The target is a bacterial nucleotidyltransferase, or possibly one domain of it. Its binding site is a mostly helical surface with adjoining loops, where charged side chains surround a small hydrophobic patch.

Target sequence: MNPKKRDNFLKALDSLEEAIALPIENQRDIAGIIKNFEFVYELGWKFLKAYLEDQGMESGSPKDVLTKAFQSKIINDEKIWLEIIQARNLSVHTYDRELAEKLVSNIKNDYMNSFRELKNIH

The starting design is an 87-residue minibinder: SPKEEAKEFWDDIEPLVDIMLDDALDDPDEEELKEDIDEIKEMVYEAFEEFMNSPDFEEIFKSFDPEDVRKEIDEYFDEVIEKIENQ

The binder's first helix runs from target R28, past the hydrophobic F39 and L43, to K4, K5 and N8. Its second helix lies against target K35, E38 and F39, and the loop that follows reaches target Q27, Y95 and R97.

All structures and binding effects described here are computed, not measured. Each step makes one or more substitutions in the best design so far, called the parent.

## Step 1: D22E, D23W, D26N, E50L

What happens when four acidic binder residues change through D22E, D23W, D26N and E50L? The set is expected to hurt binding and is dropped. D23 makes a salt bridge to target K5 and a hydrogen bond to N8, and tryptophan keeps only the packing there. E22 trades target K4 for K11, N26 trades N2 for N8, and L50 rests on T94 and Y95. The lost D23 bonds are a plausible cause, though not an isolated one.

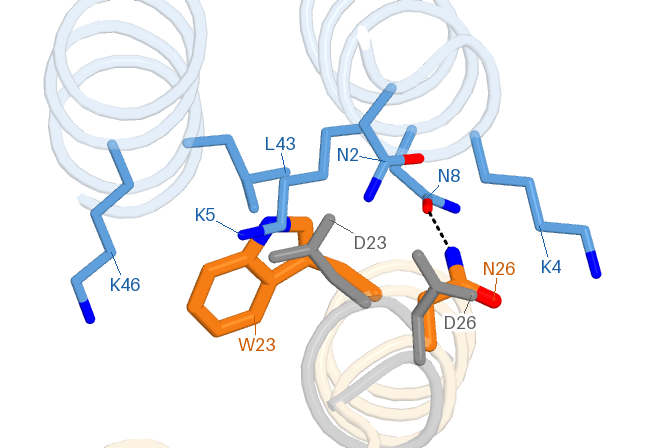
D23W and D26N, with old side chains in gray, new ones in orange, and target residues including K4, K5 and N8 in blue. In every panel, a dashed line is a polar contact in that particular model; only those that persist from model to model count as bonds in the text.

## Step 2: L16H

How does histidine fare midway along the first helix? L16H is predicted to destabilize the complex, so leucine stays. L16 lies against target A12, N36 and F39. Histidine hydrogen-bonds to target S15 and N36 but leaves A12, and binder F9 loses target A31. The new bonds may not repay the cost of stripping water from a polar ring.

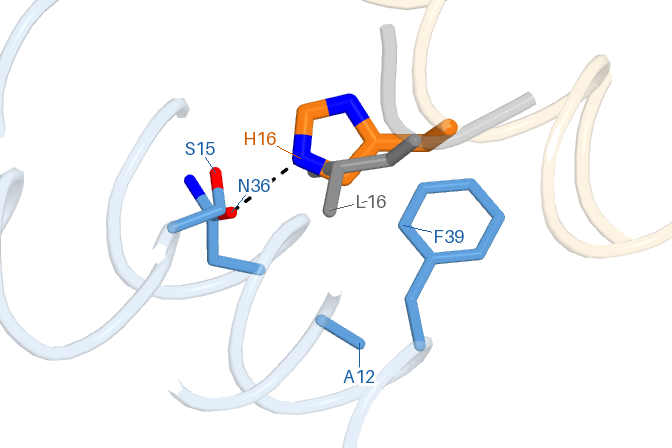
L16H among target A12, S15, N36 and F39.

## Step 3: E50R

What does reversing a charge with E50R do? Predicted binding is about the same, and the parent stays. E50 touches target V92 and sits near the negative E38. Arginine forms a salt bridge with E38 and a hydrogen bond to the target's S91 backbone, but approaches the positive K35. One repulsion seems to replace another.

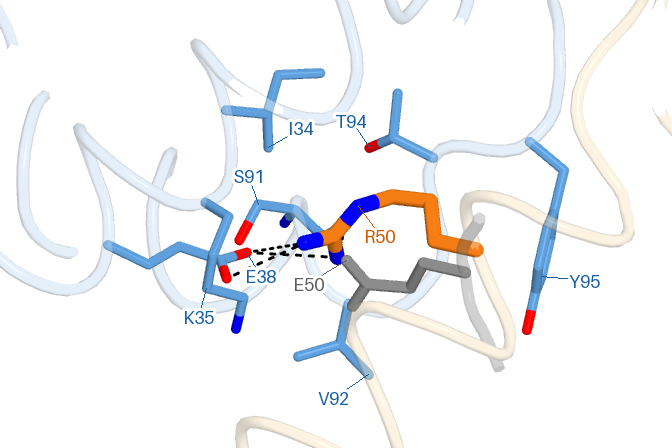
E50R near target K35, E38, S91 and T94.

## Step 4: L16Q

How does the flexible amide of L16Q compare with leucine? It is expected to hurt and is not kept. Glutamine hydrogen-bonds to target N36 and still touches F39, but gives up A12. As with histidine, a polar group appears costly in this partly hydrophobic spot.

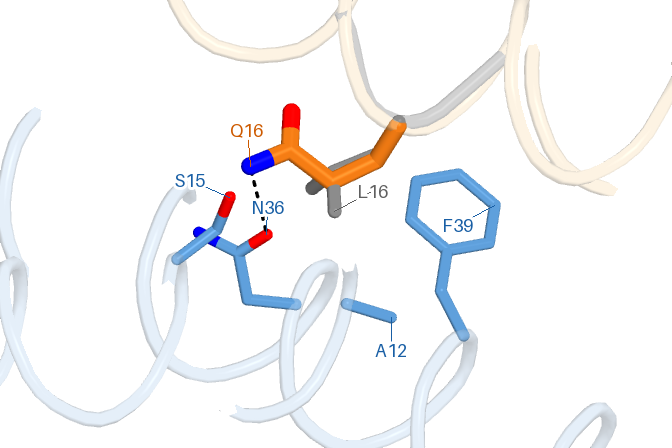
L16Q beside target A12, S15, N36 and F39.

## Step 5: M20H, D22W, D23Y, D26F

What if M20H, D22W, D23Y and D26F line the first helix with rings? They are predicted to destabilize the complex greatly and are discarded. In the parent, M20 covers target F39 and L43, while the aspartates bond to target N2, K4, K5 and N8. The variant cannot be placed reliably, so its contacts are unknown. Lost charge pairing and added bulk could both contribute.

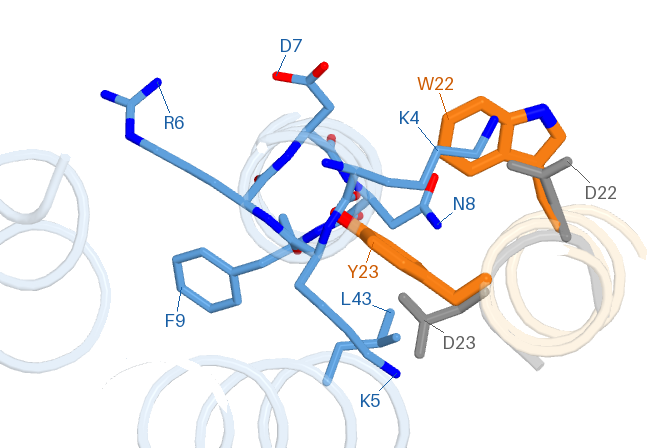
D23Y and D22W, with the variant laid onto the parent's pose, near target K4, K5, N8 and L43.

## Step 6: D26K, E39A, A47S

What follows from changing both helices with D26K, E39A and A47S? The combination is expected to hurt badly, and the parent stands. Beforehand, D26 meets target N2 and K4, E39 pairs with target K46, and A47 touches target K35. No dependable arrangement emerges for the variant. Removing acids and adding a lysine opposite the target's lysines may be the trouble.

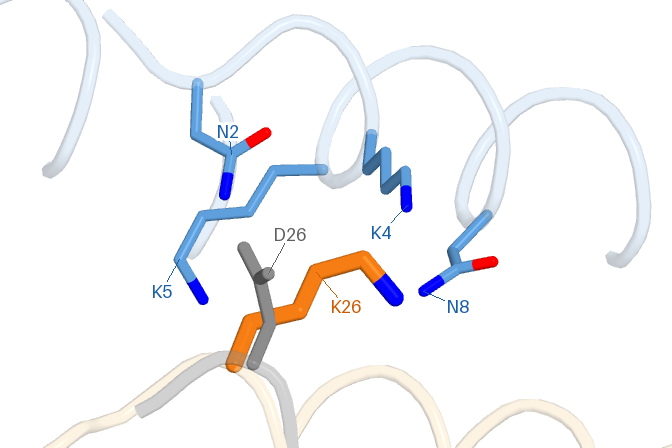
D26K with target N2, K4, K5 and N8.

## Step 7: F9L, D23E, D56S

How do F9L, D23E and D56S work together? They are predicted to destabilize the complex severely, and none is retained. L9 loses phenylalanine's contact with target A31. E23 keeps the salt bridge to target K5, but not the N8 hydrogen bond or the L43 contact, and S56 no longer pairs with target R97. With losses at both ends of the interface, no single substitution can be blamed.

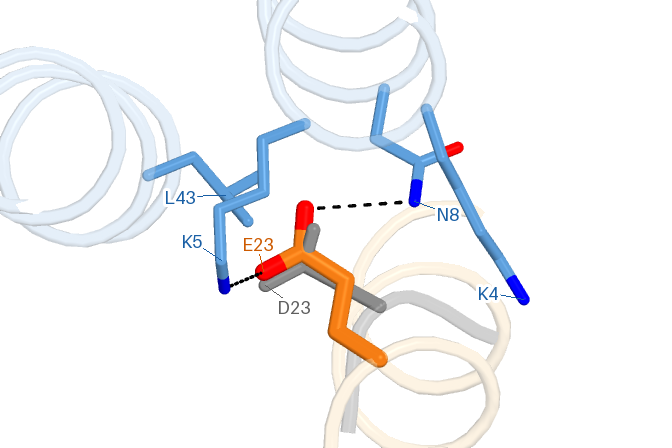
D23E facing target K4, K5, N8 and L43.

## Step 8: F9Y

What does adding a hydroxyl through F9Y do? It is expected to help, and this variant becomes the parent. Both rings rest on target A31, so the contacts at this position do not explain the gain.

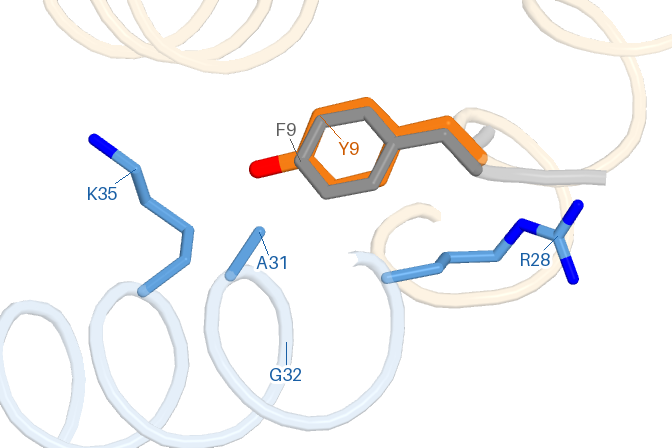
F9Y beside target R28, A31, G32 and K35.

## Step 9: L16G

What if L16G removes a side chain altogether? Predicted stability is essentially unchanged, and the substitution is not adopted. Glycine leaves target A12 and only grazes N36 and F39. Binder I13 and V17 pick up target K35 and F39, respectively, while the second helix loses salt bridges to target K35 and K46. Since leucine seems dispensable, histidine and glutamine probably suffer from what they add.

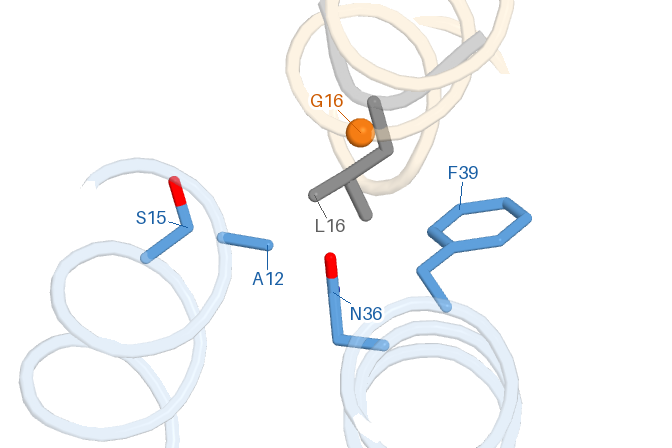
L16G opposite target A12, S15, N36 and F39.

## Step 10: S54T

How does the binder's loop take the extra methyl group of S54T? The substitution is predicted to destabilize the complex and is set aside. Serine has no lasting contact with the target, whereas threonine reaches Q27. Meanwhile binder P55 loses target R97, which may outweigh the new packing.

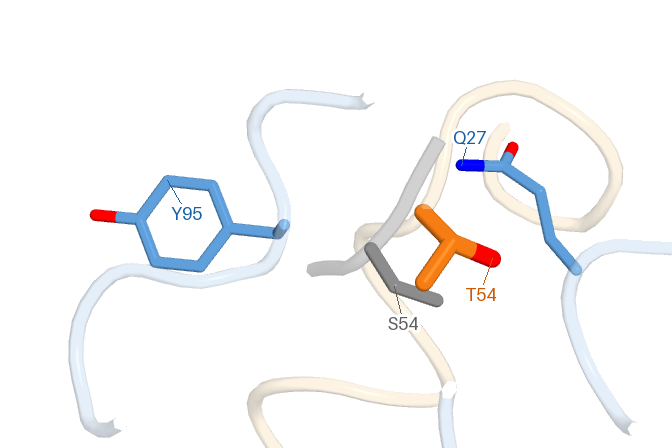
S54T near target Q27 and Y95.

## Step 11: E50K

What happens when E50K reverses this charge with lysine? It is expected to hurt, so glutamate remains. In this parent, E50 has a salt bridge with target K35. Lysine pairs with target E38 instead and bonds to the S91 backbone, while binder P55 loses target Y95. Arginine makes similar bonds in an earlier parent without a penalty, so the contacts offer no clear explanation.

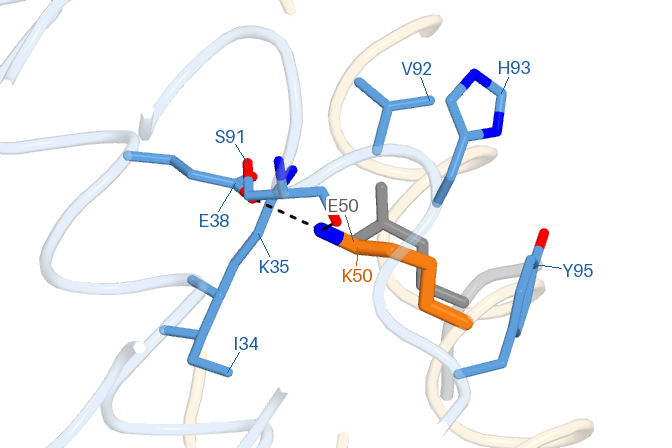
E50K among target K35, E38, S91, V92 and Y95.

## Step 12: L16W, E49V, E50F, P55S

What comes of combining L16W, E49V, E50F and P55S? They are predicted to destabilize the complex strongly and are rejected. Yet W16 bonds to the target's A12 backbone, F50 spreads onto target A31 and I34, and S55 bonds to target Q27. Position 49 stays marginal. The lost salt bridge from E50 to target K35 could matter, as could crowding, but the contacts do not settle it.

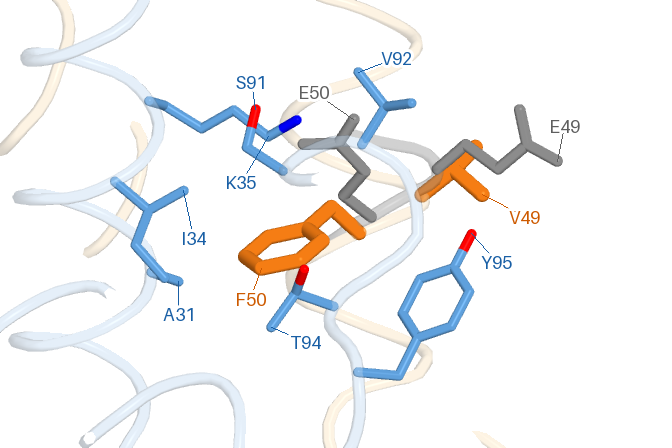
E50F and E49V with target A31, I34, K35, V92 and Y95.

## Step 13: D23S, M43V, E50N, N53L

How does the design respond to D23S, M43V, E50N and N53L? The group is expected to hurt, leaving the parent in place. S23 still hydrogen-bonds to target K5 and N8 but lacks the K5 salt bridge, and N50 gives up the one with target K35. V43 and L53 keep their predecessors' partners. Weaker charge pairing is one plausible reading.

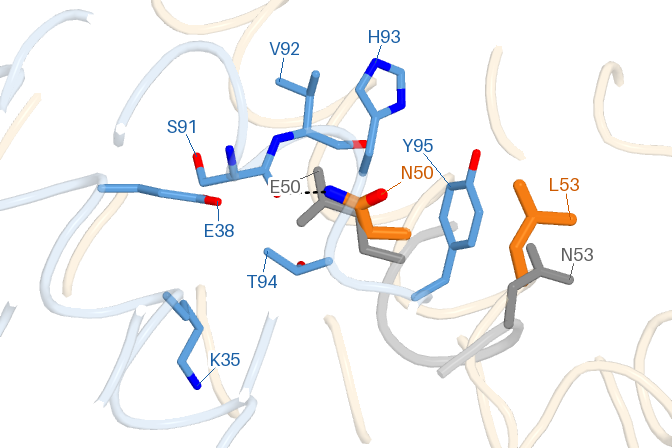
E50N and N53L near target K35, S91, V92 and Y95.

## Step 14: F57I

What does swapping a ring for a branched chain do in F57I? The effect is predicted to be neutral, and phenylalanine stays. Either side chain lies against target Q27 and R28, suggesting that this contact does not require an aromatic ring.

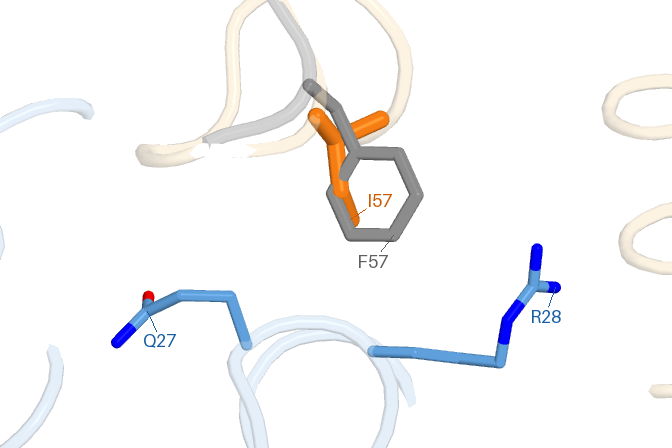
F57I beside target Q27 and R28.

## Step 15: E8Y, Y9W, F51Q, D56Q

Where do E8Y, Y9W, F51Q and D56Q take the design? They are expected to hurt greatly and are not carried forward. Y8 packs against target R28 in place of a salt bridge, W9 leaves target A31, and Q51 leaves R28. Q56 exchanges the salt bridge with target R97 for a bond to the Y95 backbone. This end of the interface may loosen in several places at once.

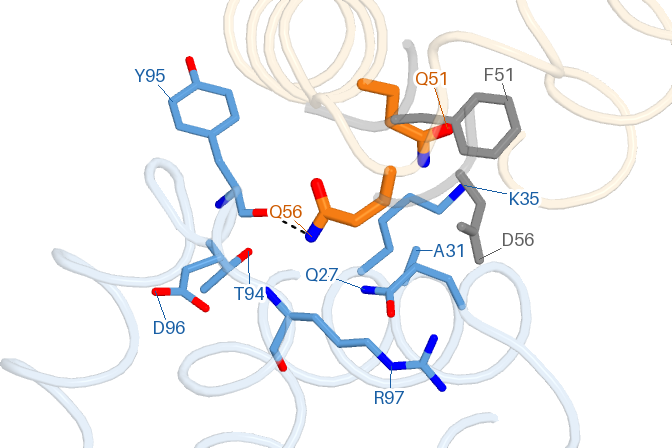
D56Q and F51Q with target Q27, A31, K35, Y95 and R97.

## Step 16: E8L, L25A, S54T

What happens when S54T comes with E8L and L25A? The trio is predicted to stabilize the complex and gives the new parent. L8 replaces a salt bridge to target R28 with packing, plausibly along arginine's nonpolar stem. T54 again reaches target Q27, position 25 stays off the interface, and the binder's D12 backbone gains a bond to target N36. Because S54T alone is unfavorable, the gain presumably depends on one or both companions.

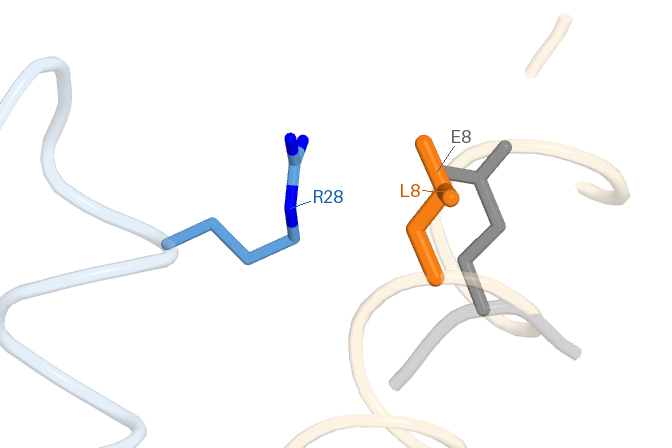
E8L next to target R28.

## Step 17: A47G

What does trimming the second helix with A47G do? It is expected to help and joins the parent. Alanine presses on target K35, whereas glycine scarcely reaches it. That lysine gains a hydrogen bond to the backbone of binder M43 and loses its salt bridge with binder E50. Glycine usually weakens a helix, but here it may give the lysine room to settle.

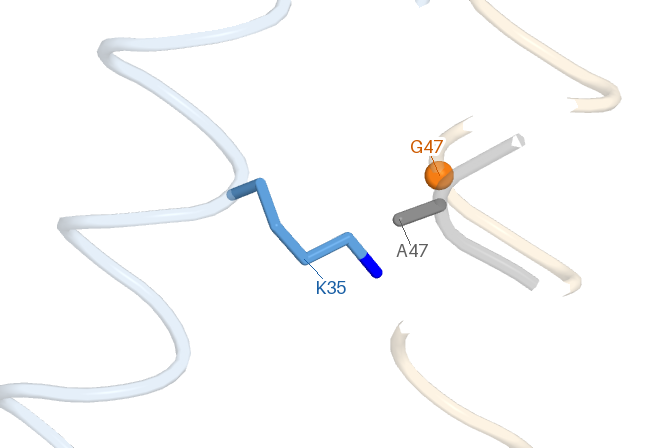
A47G opposite target K35.

## Step 18: L16G, D26E, E50L, F51L

How do L16G, D26E, E50L and F51L add up? Expected binding hardly moves, so the parent is kept. E26 preserves the contacts with target N2 and K4, and L51 the one with R28. G16 sheds most of leucine's packing, while L50 touches target T94 and Y95 without glutamate's hydrogen bond. These changes may each be mild, or they may cancel.

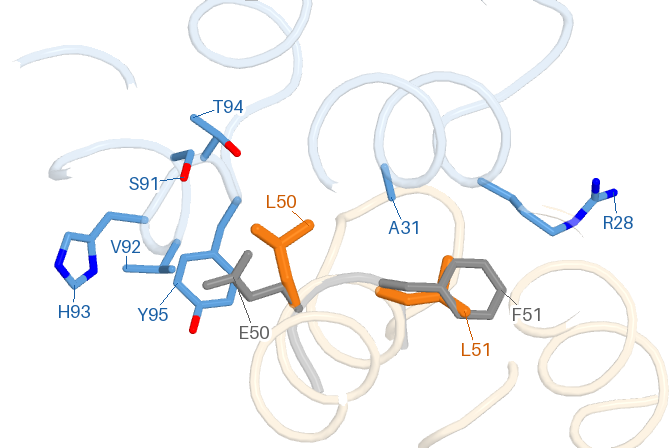
E50L and F51L near target R28, V92, T94 and Y95.

## Step 19: L16G, L21I, D27E, P55D

What if L16G is joined by L21I, D27E and P55D? Together they are predicted to stabilize the complex, and all are kept. D55 replaces proline's packing on target Q27 with a backbone hydrogen bond, perhaps using the amide hydrogen that proline lacks. G16 only brushes target N36 and F39, and positions 21 and 27 make no stable target contact. Binder D26 trades its bond to target N2 for a salt bridge with K4. The share of each substitution is unknown.

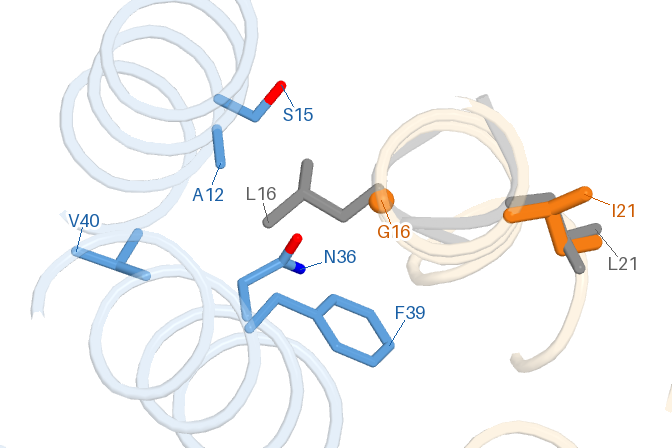
L16G and L21I with target A12, S15, N36, F39 and V40.

## What this target wants

The best design comes from step 19 and is predicted to bind far better than the start. It carries E8L, F9Y, L16G, L21I, L25A, D27E, A47G, S54T and P55D.

Final sequence: SPKEEAKLYWDDIEPGVDIMIDDAADEPDEEELKEDIDEIKEMVYEGFEEFMNTDDFEEIFKSFDPEDVRKEIDEYFDEVIEKIENQ

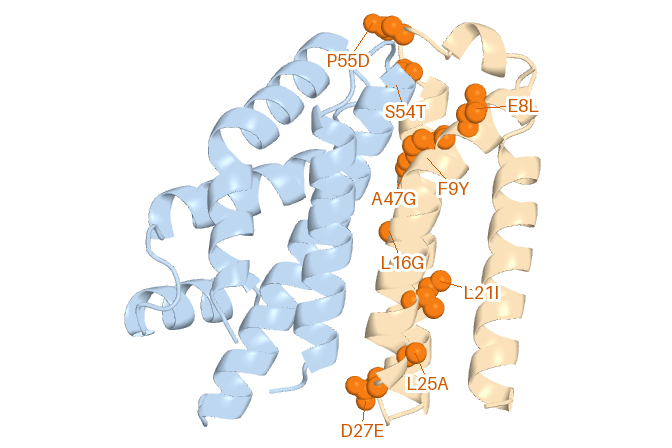
The final complex, with the target in pale blue, the binder in pale orange, and side chains that differ from the start as orange spheres.

The predictions favor a hydrophobic center with acidic anchors at either end. Binder V17, M20 and M43 cover the patch around target F39. At one end, binder D22, D23 and D26 meet target K4, K5 and N8, and at the other, binder D56 pairs with target R97. Every variant that replaces D23 or D56 fares worse, although neither is changed alone.

Around target Q27, R28 and A31, the favored binder offers tyrosine at 9, nonpolar side chains at 8, 51 and 57, and backbone hydrogen bonds from 55 and 56. Opposite target K35, glycine is preferred to alanine at 47. F9Y and A47G have the clearest support, since each is expected to help as a single substitution.

The predictions argue against histidine or glutamine at binder position 16, where leucine or glycine serves, and against replacing the first helix's acidic cluster with bulky rings. They also show no benefit from a positive charge at binder position 50. On this surface, a new hydrogen bond or salt bridge has to be weighed against what it buries and what it displaces.